# A nanobody against DNA polymerase III subunit chi

The target is DNA polymerase III subunit chi from Sphingomonadaceae.

Target sequence: MARVDFYHLTRDPAPLVLARLAERVLTSGDRLLVVSGERAISETVDAALWAAIPESFLAHMPAGSPLAEQVHEPVILADNLELVGPSAPSIVALADGQWRDEALGFARTLFLFDGSRIDEARAAWRSLSKREGISCHYWKQDDAGRWKEGP

Starting nanobody, numbered sequentially along the chain: QVQLVESGGGLVQAGGSLRLSCAASGNLYNIDAVGWYRQTPGSQRELVATIEDANVFGAGNTNYVDSVKGRFTISGDNAKNTVYLQMSSLKPEDTAVYYCNLEREDEEYDFFINYWGQGTQVTVSS

A model of the two together, with the target as the first chain:
Amino acid sequence: MARVDFYHLTRDPAPLVLARLAERVLTSGDRLLVVSGERAISETVDAALWAAIPESFLAHMPAGSPLAEQVHEPVILADNLELVGPSAPSIVALADGQWRDEALGFARTLFLFDGSRIDEARAAWRSLSKREGISCHYWKQDDAGRWKEGP
Amino acid sequence: QVQLVESGGGLVQAGGSLRLSCAASGNLYNIDAVGWYRQTPGSQRELVATIEDANVFGAGNTNYVDSVKGRFTISGDNAKNTVYLQMSSLKPEDTAVYYCNLEREDEEYDFFINYWGQGTQVTVSS
Repeated sequence: MARVDFYHLTRDPAPLVLARLAERVLTSGDRLLVVSGERAISETVDAALWAAIPESFLAHMPAGSPLAEQVHEPVILADNLELVGPSAPSIVALADGQWRDEALGFARTLFLFDGSRIDEARAAWRSLSKREGISCHYWKQDDAGRWKEGP
Repeated sequence: QVQLVESGGGLVQAGGSLRLSCAASGNLYNIDAVGWYRQTPGSQRELVATIEDANVFGAGNTNYVDSVKGRFTISGDNAKNTVYLQMSSLKPEDTAVYYCNLEREDEEYDFFINYWGQGTQVTVSS
């Protein structure tokens, strides 16, 4: 069963949220593929990963590094979903607000989107939440910044 | 909470007709769509028919999967909070469990909540 978590960014920006999610993923013993079609987003995520926990082990190569050189890193920064095989992470984050059906090949997808992408996110939710074998979860921050699961 | 109860399934010969009913109860605010889906063992649920937008138990926009167009009609009854699927010219390939679905927008989260009934079996013999 594939799991898709919809993170509605109403308060914190994607790079900050991603750094926190990456920490939780690595603490669980998993690895993370981060996908963005926009180099600027990848570079901001790269910076956020280093700034969030300077003493931590959110090990990753710089944004734009060749994918083949990253295949063993705990966090992989890529512009596509072409990473396959036994070295592929089981968890993918879509950091640019663009839904990609190829993400359903992963055990868990973290779909980050803000209000500029809300219509696309709602369409994806509508389609995915009616499919068998896909578990969809919706998250939004409360006034204290804590993530609350929606309906 | 929303509860959906389907009825009207059964065994029917090819060429026959059945009417399925789905009675909705509970908090029926902000309904975006109601409809019927069907499933055979080993397959994903397939959309059959929906009523979308404004007044789903009345005069909303209807949509159908191509394989049932001209044979099935979806309709609603506002007074009973009930949606119907009138099935005519039934074929053996229409044999499935038919599920009612209600889609409601959550006011707090601005996202959709899906409710499903337990399903009703339709069996079309040749």

All structures and outcomes here are computational predictions, and none has been tested by experiment.

## CDR3 positions 109 to 111

Upon Y109D/D110N/F111Y, the complex is predicted to form less readily than with the starting nanobody, which remains the incumbent. In the starting binder, Y109 lies against target Y138, K140, G150 and P151, and D110 makes a backbone hydrogen bond to target R122. Binder F111 sits in a largely hydrophobic pocket lined by target F113, I118, A121, R122, W125 and Y138. The mutant has no reliable pose, so the loss cannot be traced to one change.

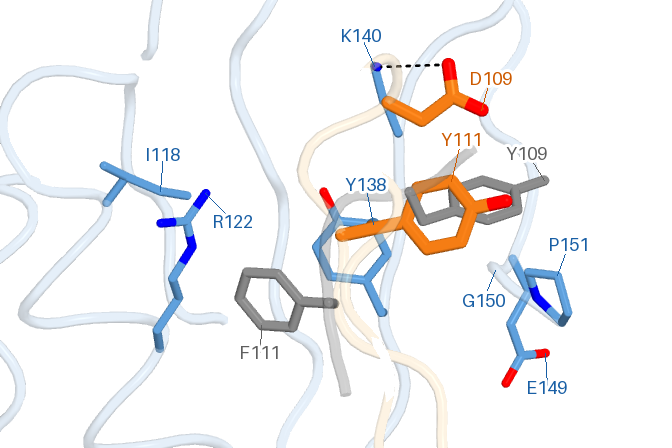
F111Y and Y109D near target I118, R122, Y138 and P151, with old side chains gray, new ones orange and target residues blue. Throughout, dashed lines are the polar contacts of just the one model drawn; the text goes by what most predictions agree on, which may be fewer bonds.

With F111Y alone, the binder is predicted to bind far more avidly, and this mutant becomes the incumbent. The ring keeps its contact with target W125 and Y138 but shifts from the pocket toward G150 and P151, where the tyrosine hydrogen bonds to the P151 backbone. Binder E103, Y109 and D110 also gain packing against target K130, E149 and H8, respectively. Pairing an aromatic face with a hydrogen bond plausibly explains the gain, and the preceding loss points to Y109D, D110N or both.

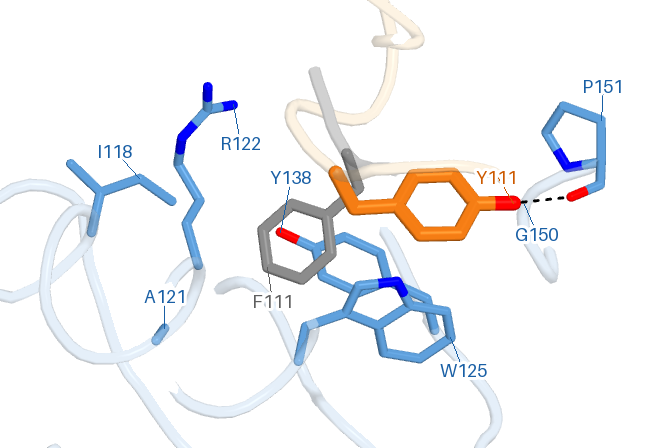
F111Y among target I118, R122, W125, Y138, G150 and P151.

## The end of CDR3 and target K130

Bearing N114D, the binder is expected to bind much less strongly, and the incumbent stands. Binder N114 hydrogen bonds to target S129 and K130 on a helix, and also rests against K130. The mutant cannot be placed with confidence. An acid might seem a natural partner for lysine, but aspartate lacks the amide's hydrogen bond donor and costs more to remove from water, either of which could matter.

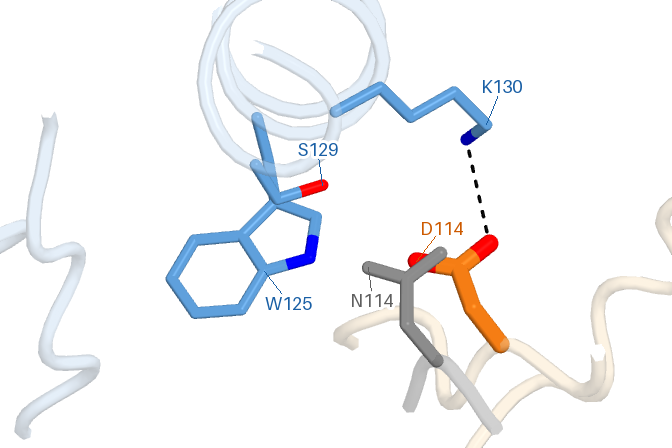
N114D beside target W125, S129 and K130.

Upon Y111W/N114D, the modelled complex forms less readily, so neither change is kept. Binder W111 gives up the hydrogen bond to target P151 and reaches into the pocket, touching F6, F113, I118, A121, R122, W125 and Y138. D114 keeps a hydrogen bond to target S129 and forms a salt bridge with K130, while binder D32 loses its salt bridge to target R126. The setback is smaller than with N114D alone, which suggests that tryptophan partly offsets the aspartate.

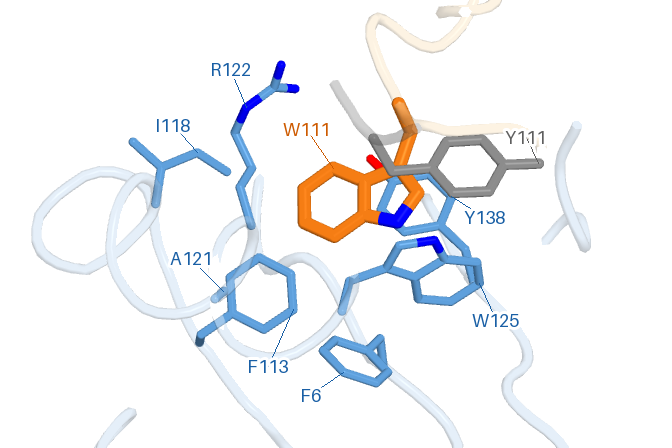
Y111W among target F6, F113, I118, A121, R122, W125 and Y138.

## Position 109 and the target's strands

With Y109V, predicted binding is far less avid, and the change is dropped. In the incumbent, Y109 spreads across target Y138, K140 and the stretch from K148 to P151, with a backbone hydrogen bond to Y138. No dependable pose emerges for the valine mutant. A short, branched side chain probably cannot cover this broad surface as a flat ring does.

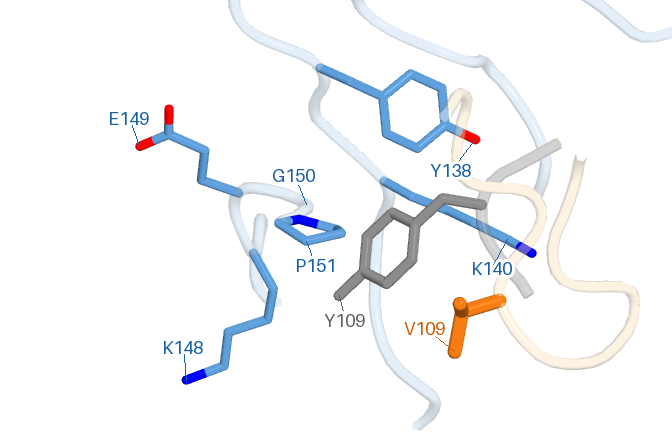
Y109V against target Y138, K140 and K148 to P151.

Bearing E103P/Y109L/D110K, the binder is predicted to bind far less strongly, leaving the incumbent in place. In the incumbent's CDR3, E103 forms salt bridges with target R126 and K130, and D110 forms one with K140. The mutant removes the first acid, reverses the charge of the second and takes away the ring at 109. Any of these could be costly, and its pose is too uncertain to separate them.

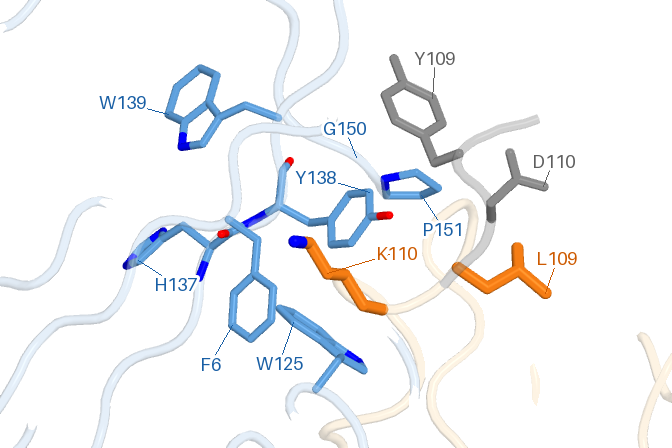
Y109L and D110K, overlaid on the incumbent's pose, near target F6, W125, Y138 and P151.

Upon N101R/Y109F, the complex is expected to form much less readily, and the mutant is set aside. Binder F109 reproduces the tyrosine's contacts. In CDR3, N101 only grazes target K130, whereas R101 presses against it and brings positive charges together. The binder also loses the D32 salt bridge to target R126, along with packing of framework Y37 on K130 and Q44 on E132. Repulsion from the arginine is the likelier cause.

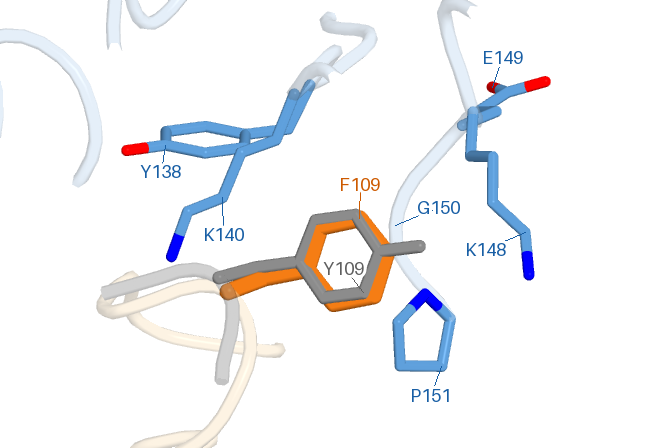
Y109F, from the N101R/Y109F mutant, against target Y138, K140 and K148 to P151.

With Y109F alone, the binder may well bind about as avidly as before, and the incumbent keeps its tyrosine. The phenylalanine covers the same target residues, although the backbone hydrogen bond to Y138 is absent from this model. The hydroxyl thus appears dispensable, which implicates N101R in the preceding loss.

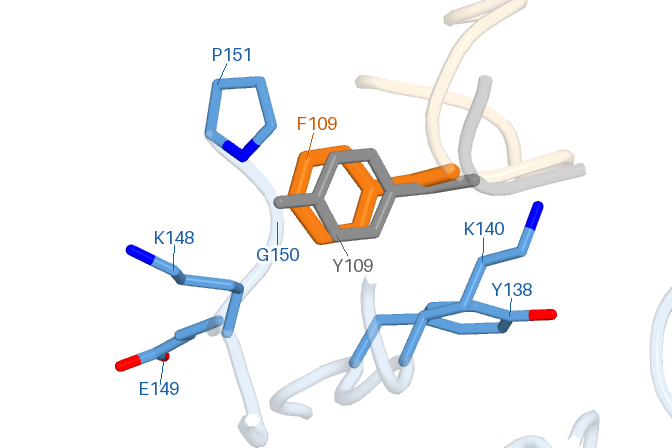
Y109F alone against target Y138, K140 and K148 to P151.

## Position 111 beside target W125 and Y138

Bearing E108R/Y111P, the binder is computed to bind far less strongly, and neither change is retained. The incumbent's E108 makes a backbone hydrogen bond to target K140, and its Y111 lies against W125 and Y138. The mutant has no well-defined pose. Arginine may be unwelcome near the lysine, while proline removes the aromatic face and constrains the loop, but their effects are not separated.

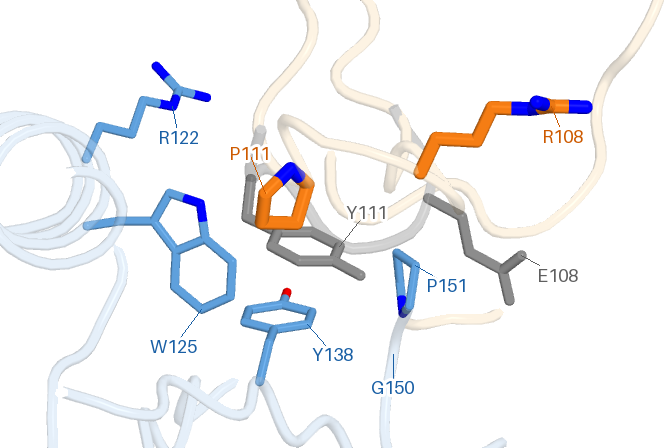
Y111P and E108R near target R122, W125, Y138, G150 and P151.

Upon Y111V, the complex is predicted to form less readily, so tyrosine stays. Valine still touches target W125, Y138 and P151, but loses the contact with G150 and the hydrogen bond to P151. Binder D110 also comes away from target H8. A small hydrophobic residue seems able to hold the pose without making up for the ring and its hydroxyl.

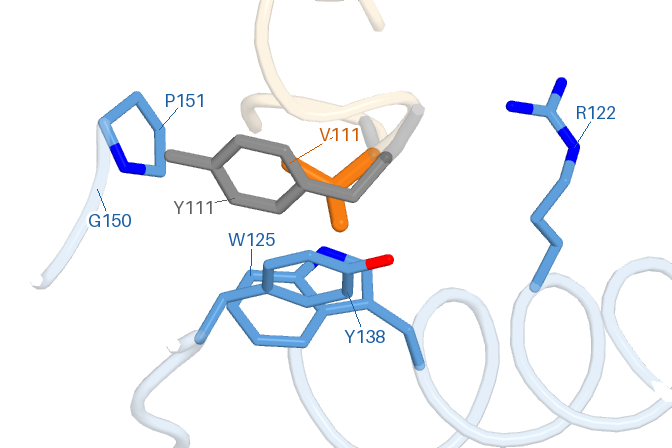
Y111V beside target R122, W125, Y138, G150 and P151.

With E103Y/Y111N/I113F, the binder is expected to bind much less avidly, and the incumbent is unchanged. These changes remove the acid that pairs with target R126 and K130, put a small polar group against W125 and Y138, and enlarge binder residue 113 where it meets target P151. The mutant cannot be positioned reliably, and their individual costs are unresolved.

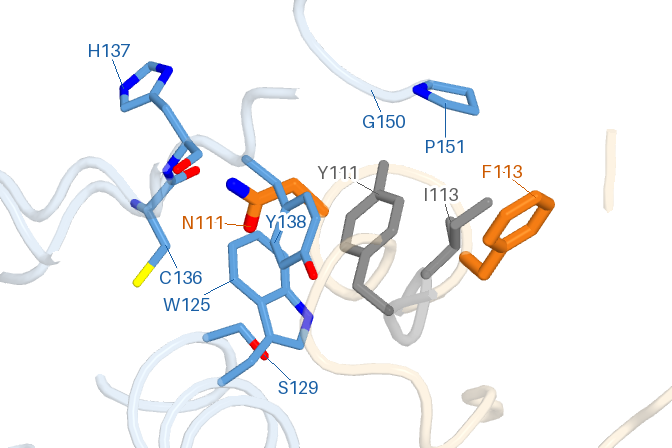
Y111N and I113F, overlaid on the incumbent's pose, near target W125, S129, Y138 and P151.

Bearing N101Q/Y111M, the binder binds less strongly in the prediction, and both changes are discarded. Binder Q101 only brushes target K130, as the asparagine does. M111 touches target R122, W125 and Y138 but no longer reaches G150 or P151. The binder's D32 salt bridge to target R126 also goes, as does packing of its Y37 and E103 on K130. Methionine may be a poor substitute for a rigid ring, though N101Q could contribute.

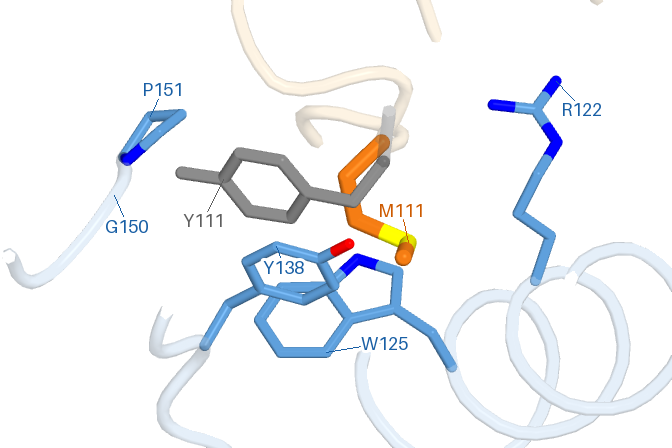
Y111M beside target R122, W125, Y138, G150 and P151.

## Residues facing target R126

Upon D32T/Y109F, the complex is predicted to form more readily, and this mutant becomes the incumbent, carrying Y111 forward. In CDR1, T32 makes only glancing contact with target R126, where D32 forms a salt bridge. Binder F109 keeps the tyrosine's contacts, and E103 loses its packing on target K130. Because Y109F alone is about neutral, D32T probably supplies the gain, although the contacts do not explain how.

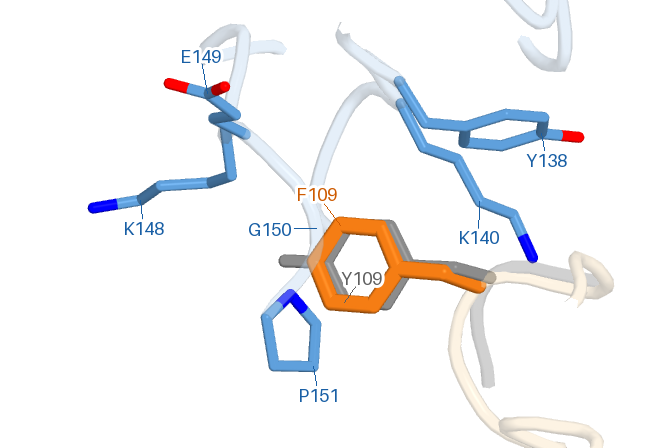
Y109F, from the D32T/Y109F mutant, against target Y138, K140 and K148 to P151.

With E103D, the binder is predicted to bind far less avidly, so glutamate is retained. Binder E103 rests on target R126 and forms salt bridges with both R126 and K130, a helical turn apart. The aspartate mutant yields no trustworthy pose. It has the same charge but is a methylene shorter, which suggests that reach matters at this position.

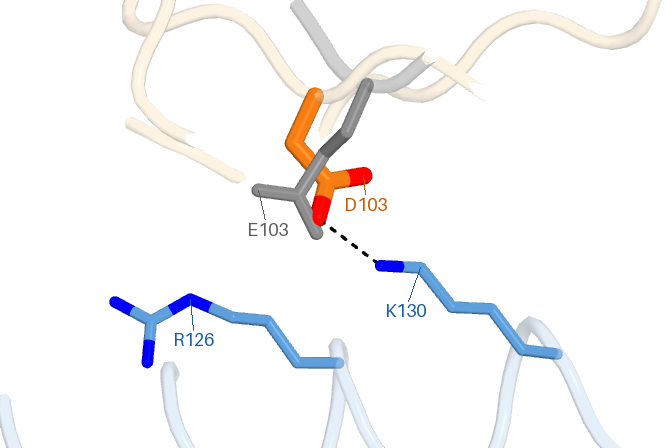
E103D facing target R126 and K130.

## CDR3 along the target helix

Bearing Y111D, the binder is expected to bind far less strongly, and the change is rejected. The incumbent's tyrosine lies against target W125, Y138, G150 and P151, whereas the mutant has no settled pose. Aspartate offers little surface to these residues, and burying its charge among them is probably costly.

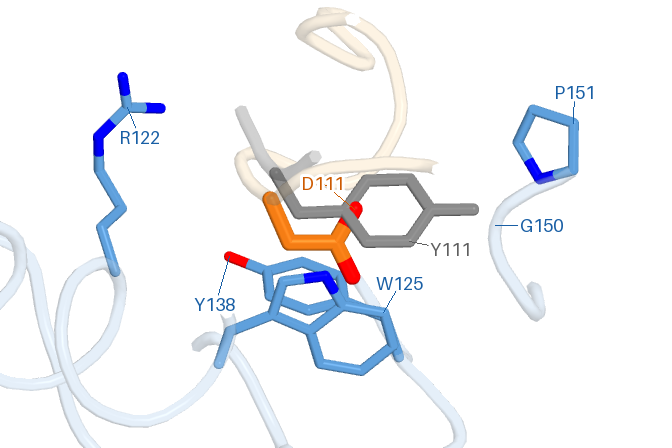
Y111D, overlaid on the incumbent's pose, near target R122, W125, Y138 and P151.

Upon A54K/Y111W/I113V, the modelled complex forms more readily, and all three changes pass into a new incumbent. Binder W111 trades the tyrosine's hydrogen bond for the pocket formed by target F113, I118, A121, R122, W125 and Y138, while still touching P151. Binder V113 rests on P151 as isoleucine does, and position 54 in CDR2 has no stable target contact before or after. Backbone hydrogen bonds from binder E108 to target K140 and from F109 to Y138 are lost, as is F109's packing on K140. Filling the pocket is a plausible source of the gain, but no change is isolated.

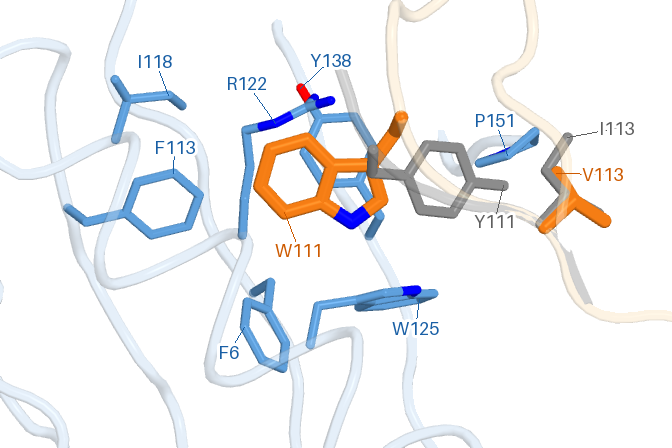
Y111W and I113V among target F6, F113, I118, R122, W125, Y138 and P151.

With E103Y, predicted binding is much less avid, and the incumbent stands. Tyrosine still lies against target R126 but cannot form the salt bridges to R126 and K130. Binder E105 also loses its salt bridge to target R122, and W111 leaves P151. New hydrogen bonds from binder Y37 to target K130 and from F109 to Y138, and a D110 salt bridge to R122, apparently do not compensate. Taken with E103D, this suggests that the position needs both charge and length.

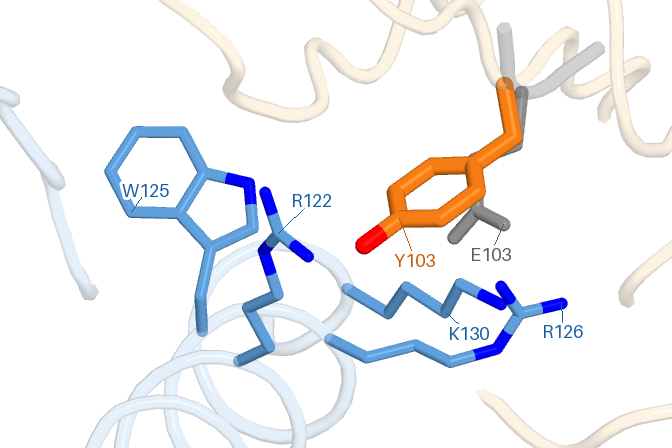
E103Y beside target R122, W125, R126 and K130.

## The interface as a whole

The best design carries D32T/A54K/Y109F/F111W/I113V relative to the starting nanobody. It is predicted to bind far more strongly than the start, with a confidently modelled interface.

Its sequence is: QVQLVESGGGLVQAGGSLRLSCAASGNLYNITAVGWYRQTPGSQRELVATIEDKNVFGAGNTNYVDSVKGRFTISGDNAKNTVYLQMSSLKPEDTAVYYCNLEREDEEFDWFVNYWGQGTQVTVSS

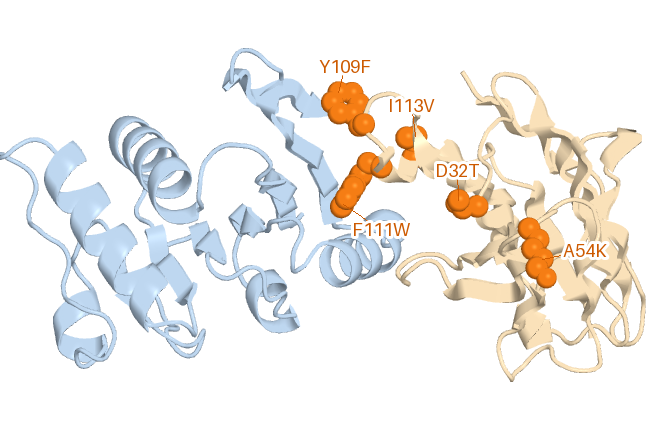
The whole final complex, with the target pale blue, the binder pale orange and side chains that differ from the start as orange spheres.

The predictions favor a CDR3 that presents aromatic rings to the target's hydrophobic surface. Binder position 111 does best with tyrosine hydrogen bonding to target P151 or, in the best design, tryptophan filling the pocket beside W125 and Y138. Position 109 takes phenylalanine or tyrosine over target Y138 and E149 to P151. Binder F112, which is never varied, lies along target R122, W125 and R126, and isoleucine or valine at 113 covers P151.

On the basic face of the helix, the predictions favor glutamate at binder position 103, spanning target R126 and K130, and asparagine at 114, hydrogen bonding to S129 and K130. Binder E105 and D110 contact target R122. The untested framework residues Y37 and W116 flank target K130, while Q39, Q44 and R45 engage E132.

The predictions disfavor non-aromatic residues at binder positions 109 and 111, a shorter or uncharged residue at 103, and arginine at 101 beside target K130. Nor does every acid near this helix help: aspartate fares worse than asparagine at 114, and the best design does without the D32 salt bridge.